Self-Test: What Strengthens a Nanobody Against a Gualtarvirus Phage Protein?

The target is a phage protein from Gualtarvirus, and the binder is a nanobody; residues are numbered sequentially along each chain.
Target sequence: MYAYAVVYKDKDGYVEYVKNPDTDSYMLYDNNQTAQKAVSFIKEYYKNLLKPKVITKRRFFKKEIIYERIPDVLRNQYKNILNTITVKKVSIL
Starting binder, the first template: QVQLVESGGGLVQAEGSLRLSCLVSGDISRPPDLGWYRQAPGKQREFVARIILVLGPEYADSVRGRFTISKDNSKKTLYLQMGSLQPEDTAVYYCRLQSGRDYWGQGTQVTVSS
Every structure and every verdict on binding below is computed from a modelled interface, not measured at the bench.

The first mutant carries one replacement in CDR2, V54→F. In the template, the binder's V54 packs against the target's Y8, V18, I42 and Y46. Is V54→F likely to strengthen binding?
Prediction: No, it probably weakens it, and by a large margin. The model finds no placement for the mutant that it can trust, so there are no new contacts to read. A likely reason is size: a phenylalanine is much bulkier than the valine that fits among these four residues. The template stays as it was.

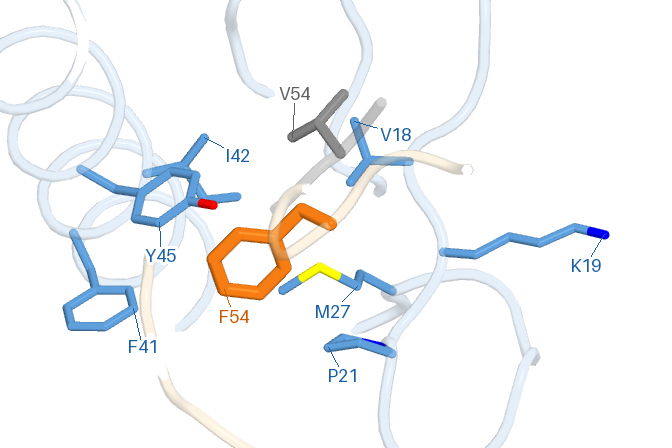
V54→F in close-up, old side chain gray and new one orange, with target residues including V18, I42 and Y45 in blue. Throughout, dashed lines are the polar contacts of just the one model drawn; some don't hold up in repeat predictions, and the text doesn't count them.

The next mutant combines R30→K in CDR1, I52→F and L53→Y in CDR2, and R96→K in CDR3. In the template, R30 packs on the target's F41, I52 on Y45, L49 and Y78, and L53 on P21, F41, I42 and Y45, with backbone hydrogen bonds from L53 to Y45 and Y46. R96 forms a salt bridge with E68. Does this variant retain less affinity for the target than the template?
Prediction: Yes, it retains far less. Again no reliable placement emerges. Both lysines keep their positive charge, so the two added aromatic rings may be the larger problem, but the four replacements came together and none can be singled out. The template is unchanged.

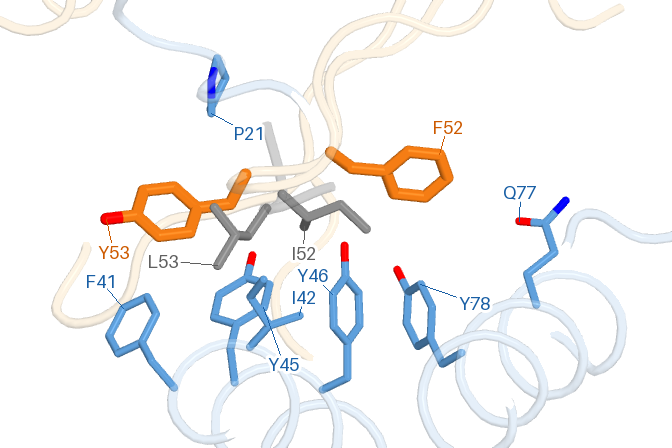
L53→Y and I52→F in close-up, with target residues including P21, F41, Y45 and Y78.

Another mutant joins R30→I and P31→L in CDR1, L53→V in CDR2 and D102→V in CDR3. R30 and L53 have the contacts just described, P31 has no steady contact, and D102 only grazes the target's V54. Is this variant going to bind the target worse?
Prediction: Yes, worse. I30 still packs on F41, and L31 gains D22 and F41. V53 keeps I42, Y45 and its backbone hydrogen bonds but loses P21 and F41, while V102 touches nothing steadily. The shorter side chain at 53 may cost some packing, though the combination hides each replacement's share. The template stays.

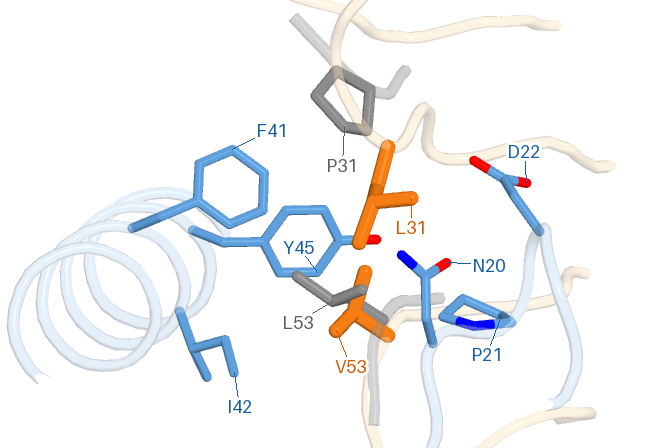
L53→V and P31→L in close-up, with target residues including P21, D22, F41 and Y45.

Now a single replacement, L53→M, at the same CDR2 position, where leucine packs on the target's P21, F41, I42 and Y45. Predict the direction in which L53→M shifts affinity for the target.
Prediction: Neither direction; affinity is likely about unchanged. M53 keeps F41, I42, Y45 and both backbone hydrogen bonds, losing only P21, while the binder's Q44 newly packs on I66. Methionine is also hydrophobic and similar in size, which plausibly explains the even result. The template is kept.

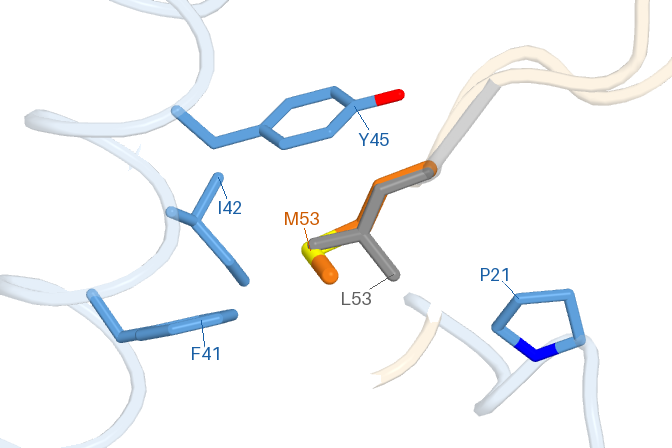
L53→M in close-up, with the target's P21, F41, I42 and Y45.

This mutant makes four replacements: S29→P, P32→L and D33→E in CDR1, and G100→S in CDR3. In the template S29, P32 and G100 have no steady contact, and D33 only brushes the target's Y45 and L49. Is the variant a stronger binder?
Prediction: Yes, stronger. The binder shifts on the target. L32 now packs on F41, I42 and Y45, E33 packs on and hydrogen-bonds to Y45, and S100 packs on F41. P31 reaches P21 and D22, while Y37 lets go of E68. New hydrophobic and polar contacts from CDR1 may drive the gain, but the replacements were not tested apart. All four are carried into the new template.

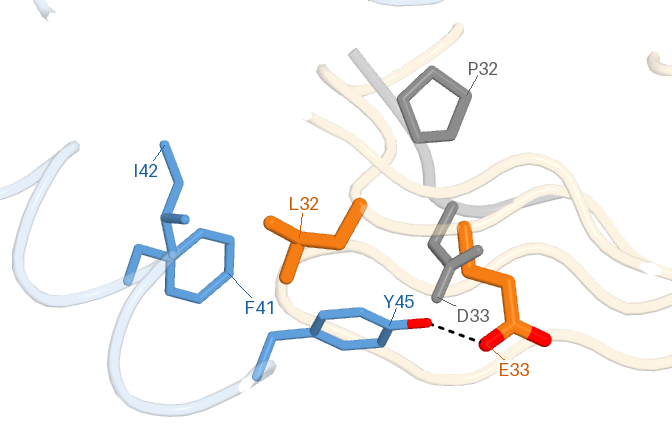
P32→L and D33→E in close-up, the old binder laid onto the new pose, with the target's F41, I42 and Y45.

Next comes I28→V in CDR1. The template's I28 does little more than graze the target's D22. Is I28→V likely to strengthen binding?
Prediction: No, it probably weakens it. V28 has no steady contact, and the neighbouring P31 loses its packing on P21. Valine is one carbon smaller, so it may support this part of the loop less well, though such small contact changes explain the result only loosely. The template keeps I28.

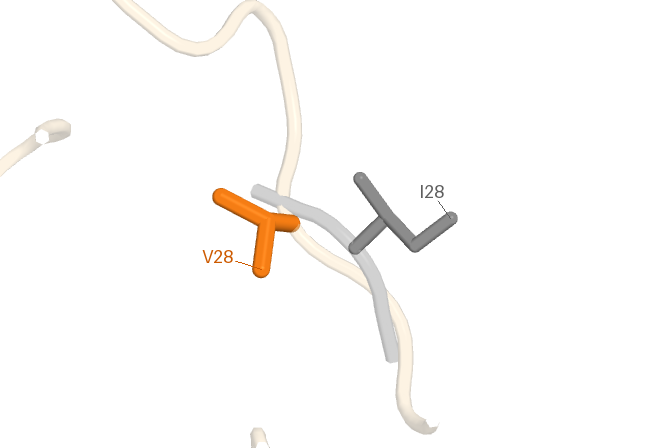
I28→V in close-up, the old binder laid onto the new pose, with no target residue close enough to be drawn.

The next mutant has R30→F in CDR1. Since the binder shifted, R30 hydrogen-bonds to the target's N20 and Y29. Does the R30→F variant retain less affinity than the template?
Prediction: No, it holds far more. F30 gives up those hydrogen bonds and packs on Y29, T34, K37, A38 and F41. Nearby, I28 gains D22, P31 gains N20 and L34 gains P21, while R50 and L55 lose some contacts with Y46, Y78 and I81. An aromatic, uncharged side chain probably suits this largely hydrophobic patch better than arginine does. R30→F joins the template.

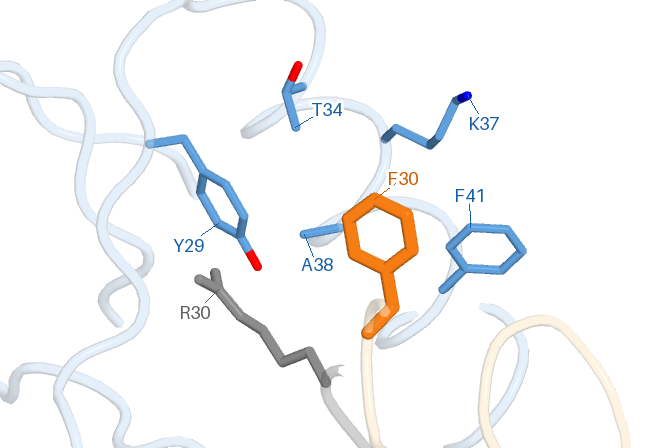
R30→F in close-up, the old binder laid onto the new pose, with the target's Y29, T34, K37, A38 and F41.

In CDR3, Q98 packs on the target's Y45. The mutant replaces it with glycine, Q98→G. Is this variant going to bind the target worse?
Prediction: Yes, far worse. G98 makes no steady contact, and F30 is disturbed too, trading Y29, T34 and K37 for M27 and I42. Glycine has no side chain to pack with, which likely leaves Y45 less well covered. The template retains Q98.

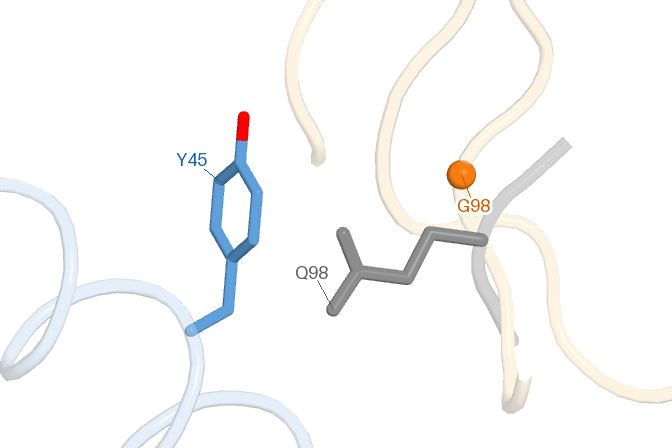
Q98→G in close-up, with the target's Y45.

At the end of CDR2, E58 packs on and hydrogen-bonds to the target's Y78. The replacement is E58→D. Predict the direction in which it shifts affinity for the target.
Prediction: Neither direction; affinity is likely about unchanged. D58 only skims Y78, so the hydrogen bond seems not to be essential here. Aspartate keeps the negative charge on a shorter side chain, which may be why it is tolerated. The template stays with E58.

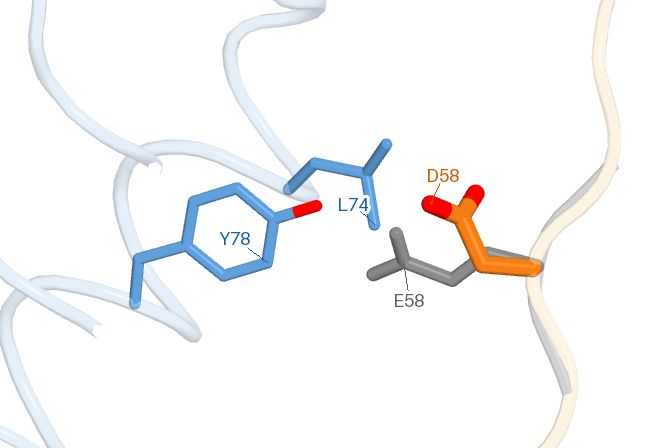
E58→D in close-up, with the target's L74 and Y78.

The same position now takes an aromatic residue, E58→Y, in place of the glutamate that contacts Y78. Is the E58→Y variant a stronger binder?
Prediction: No, it's a far weaker binder. Y58 packs on L74 instead of Y78, and L34 loses P21. Because aspartate was tolerated with hardly any contact to Y78, the lost hydrogen bond alone is a poor explanation; the bulk of the ring is a likelier one. The template does not change.

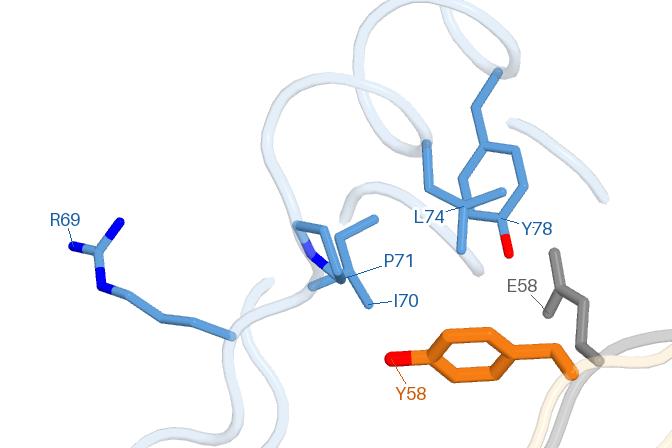
E58→Y in close-up, with target residues including R69, P71, L74 and Y78.

Four replacements come next: P31→M in CDR1, with R50→Q, L53→R and E58→D in CDR2. P31 packs on the target's N20, P21 and D22, and R50 lightly touches Y45, L49 and Y78. L53 now packs on V18, P21, M27 and I42 and makes a backbone hydrogen bond to Y46, while E58 contacts Y78. Is this combination likely to strengthen binding?
Prediction: No, it probably weakens it greatly. No dependable placement is found. E58→D was neutral alone, so suspicion falls on the others, perhaps on a charged arginine among hydrophobic neighbours at 53, but this test cannot separate them. The template stands.

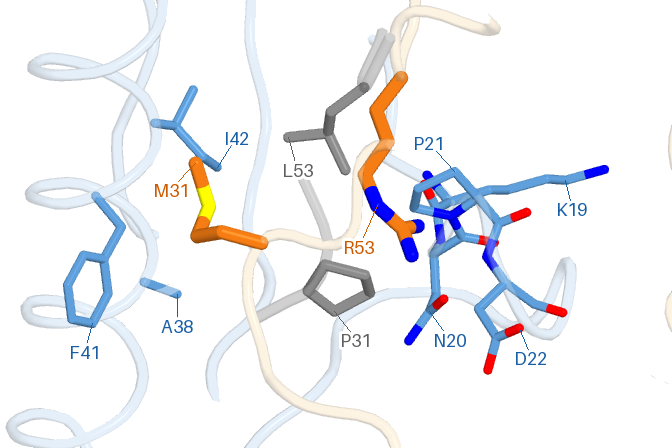
L53→R and P31→M in close-up, the variant laid onto the earlier design's pose, with target residues including P21, D22, F41 and I42.

Here P31→H is tried alone, replacing the proline that packs on the target's N20, P21 and D22. Does the P31→H variant retain less affinity than the template?
Prediction: Yes, it retains less. H31 gains a hydrogen bond to D22 but gives up the packing on N20 and P21. F30 drops Y29 and T34 and picks up M27, and the side chain of N73 gains hydrogen bonds to the backbone of P21 and D22. The added polar bonds apparently do not repay the lost packing. P31 remains in the template.

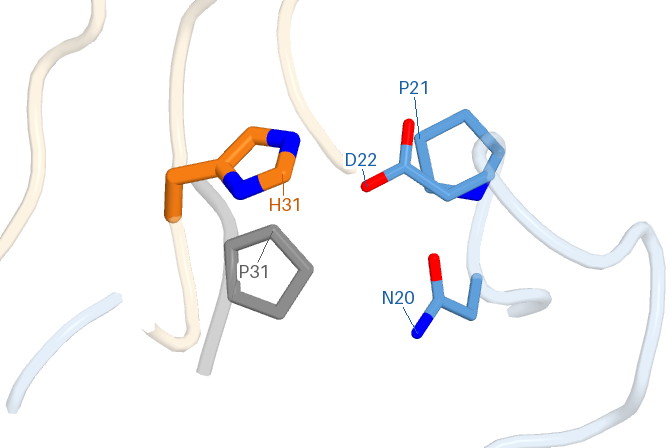
P31→H in close-up, with the target's N20, P21 and D22.

This mutant combines L34→E in CDR1 with L53→F, L55→I and E58→M in CDR2. L34 packs on the target's P21 and D22, L55 on Y46, Q77 and Y78, and L53 and E58 have the contacts given above. Is the variant going to bind the target worse?
Prediction: Yes, far worse. The model offers no placement worth trusting. One plausible contributor is the negative charge of E34 beside the like-charged D22, but with four replacements at once the cause stays open. The template is unchanged.

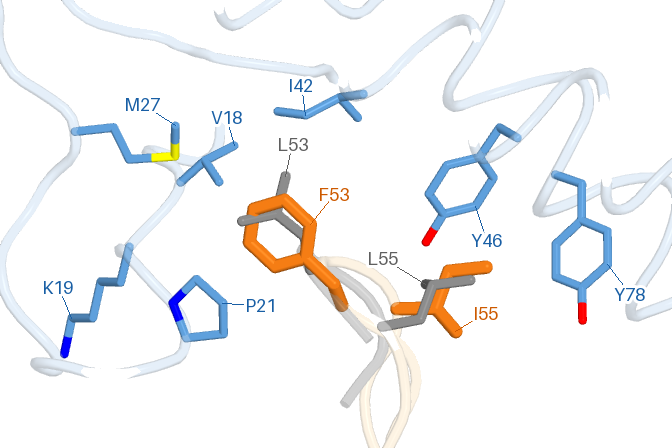
L53→F and L55→I in close-up, with target residues including V18, P21, I42, Y46 and Y78.

Next are L32→N and L34→F in CDR1 with I51→L and L53→K in CDR2. L32 packs on the target's F41, I42 and Y45, L34 on P21 and D22, and L53 on V18, P21, M27 and I42; I51 has no steady contact. Predict the direction in which this set shifts affinity for the target.
Prediction: Downward; affinity likely drops a long way. The pose cannot be relied on. Two of the changes put polar or charged side chains where leucines met hydrophobic residues, a plausible cause that the combination leaves unproven. The template stays.

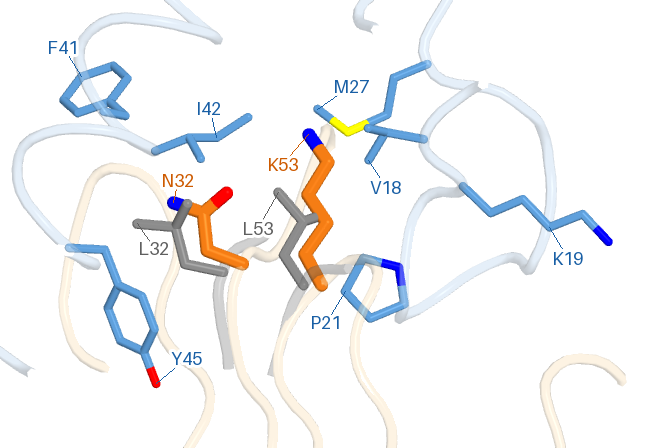
L53→K and L32→N in close-up, the variant laid onto the earlier design's pose, with target residues including P21, F41, I42 and Y45.

Back to position 58, this time with E58→F replacing the glutamate that packs on and hydrogen-bonds to the target's Y78. Is the variant a stronger binder?
Prediction: No, it's a far weaker binder. No trustworthy placement results. Like tyrosine before it, phenylalanine is bulky and uncharged, and one or both traits probably make it unsuitable here. E58 stays in the template.

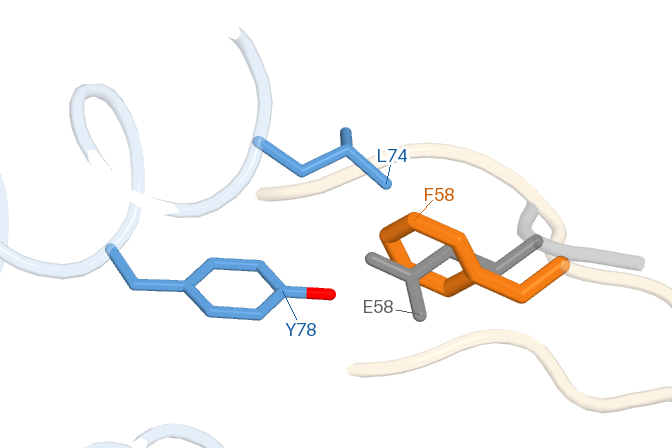
E58→F in close-up, with the target's L74 and Y78.

At position 53 in CDR2, leucine gives way to isoleucine, L53→I. The leucine packs on the target's V18, P21, M27 and I42, and its backbone hydrogen-bonds to Y46. Is L53→I likely to strengthen binding?
Prediction: Yes, likely. I53 keeps exactly the same contacts. Around it, L55 swaps Q77 for I81, the side chain of N73 gains a hydrogen bond to the backbone of T23, and I28 loses D22. Isoleucine's branched shape may simply fit better, but the contacts do not clearly explain the gain. L53→I enters the template.

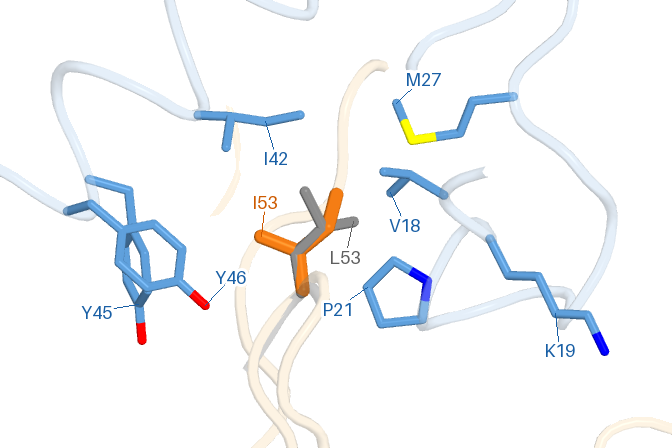
L53→I in close-up, with target residues including V18, P21, M27, I42 and Y46.

Another set of four follows: P31→L, E33→K and L34→K in CDR1, and L55→V in CDR2. P31 packs on the target's N20, P21 and D22, E33 packs on and hydrogen-bonds to Y45, L34 packs on P21 and D22, and L55 packs on Y46, Y78 and I81. Does this variant retain less affinity than the template?
Prediction: Yes, it retains far less. No credible placement appears. E33→K reverses a charge at a residue that bonds to Y45, which may hurt, yet the separate effects cannot be told apart. The template holds.

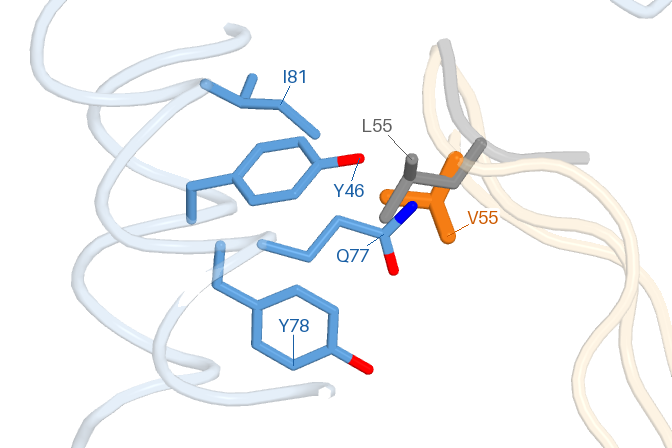
L55→V in close-up, with the target's Y46, Q77, Y78 and I81.

The last mutant tests a large aromatic residue at the same CDR2 position, I53→W, where isoleucine packs on the target's V18, P21, M27 and I42. Is the variant going to bind the target worse?
Prediction: Yes, worse. W53 keeps all of I53's contacts and adds a side-chain hydrogen bond to the backbone of K19. Elsewhere, though, P31 loses N20 and D22, and L34 loses P21. The larger ring system probably crowds the neighbouring CDR1 loop. The template keeps I53.

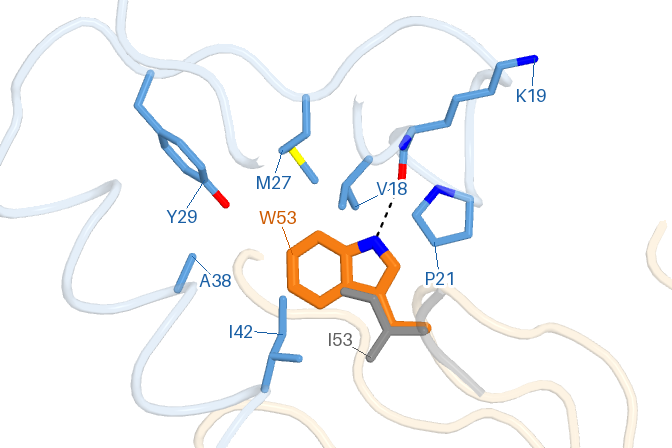
I53→W in close-up, with target residues including V18, K19, P21, M27 and I42.

The best design overall is therefore the template carrying S29→P, R30→F, P32→L, D33→E, L53→I and G100→S, and it is predicted to bind far better than the starting nanobody.
Final binder sequence: QVQLVESGGGLVQAEGSLRLSCLVSGDIPFPLELGWYRQAPGKQREFVARIIIVLGPEYADSVRGRFTISKDNSKKTLYLQMGSLQPEDTAVYYCRLQSSRDYWGQGTQVTVSS

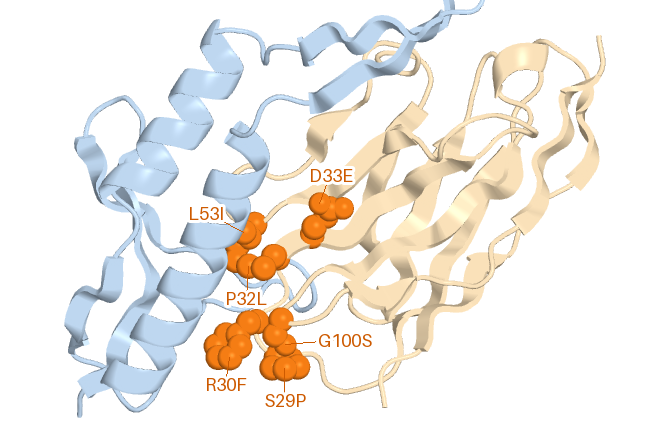
The whole final complex, target pale blue and binder pale orange, with the side chains that differ from the start shown as orange spheres.

What does this target want from a binder? The predictions favor a mostly hydrophobic CDR1 and CDR2 surface with a few polar contacts at its edges. Position 30 favors phenylalanine, packed among the target's Y29, T34, K37, A38 and F41. Position 31 favors proline against N20, P21 and D22; histidine is predicted to be worse despite its hydrogen bond. L32 and E33 lie against F41, I42 and Y45 and arrived in a favorable set, so their separate worth is unknown. Position 53 favors a mid-sized hydrophobic residue, with isoleucine ahead of leucine; tryptophan is predicted to be worse, and charged residues there appeared only in failing combinations. Position 54 favors compact valine over phenylalanine. Position 58 favors a short or medium acidic side chain near Y78 and is predicted to suffer badly from aromatic rings. In CDR3, Q98 should keep its side chain against Y45, since glycine is predicted to cost a great deal. On the framework, K71 pairs with the negatively charged D22 in the final model, and N73 bonds to the backbone of T23, though neither was varied. Above all, the predictions warn against oversized side chains in CDR2, and a gain in hydrogen bonds does not by itself promise stronger binding.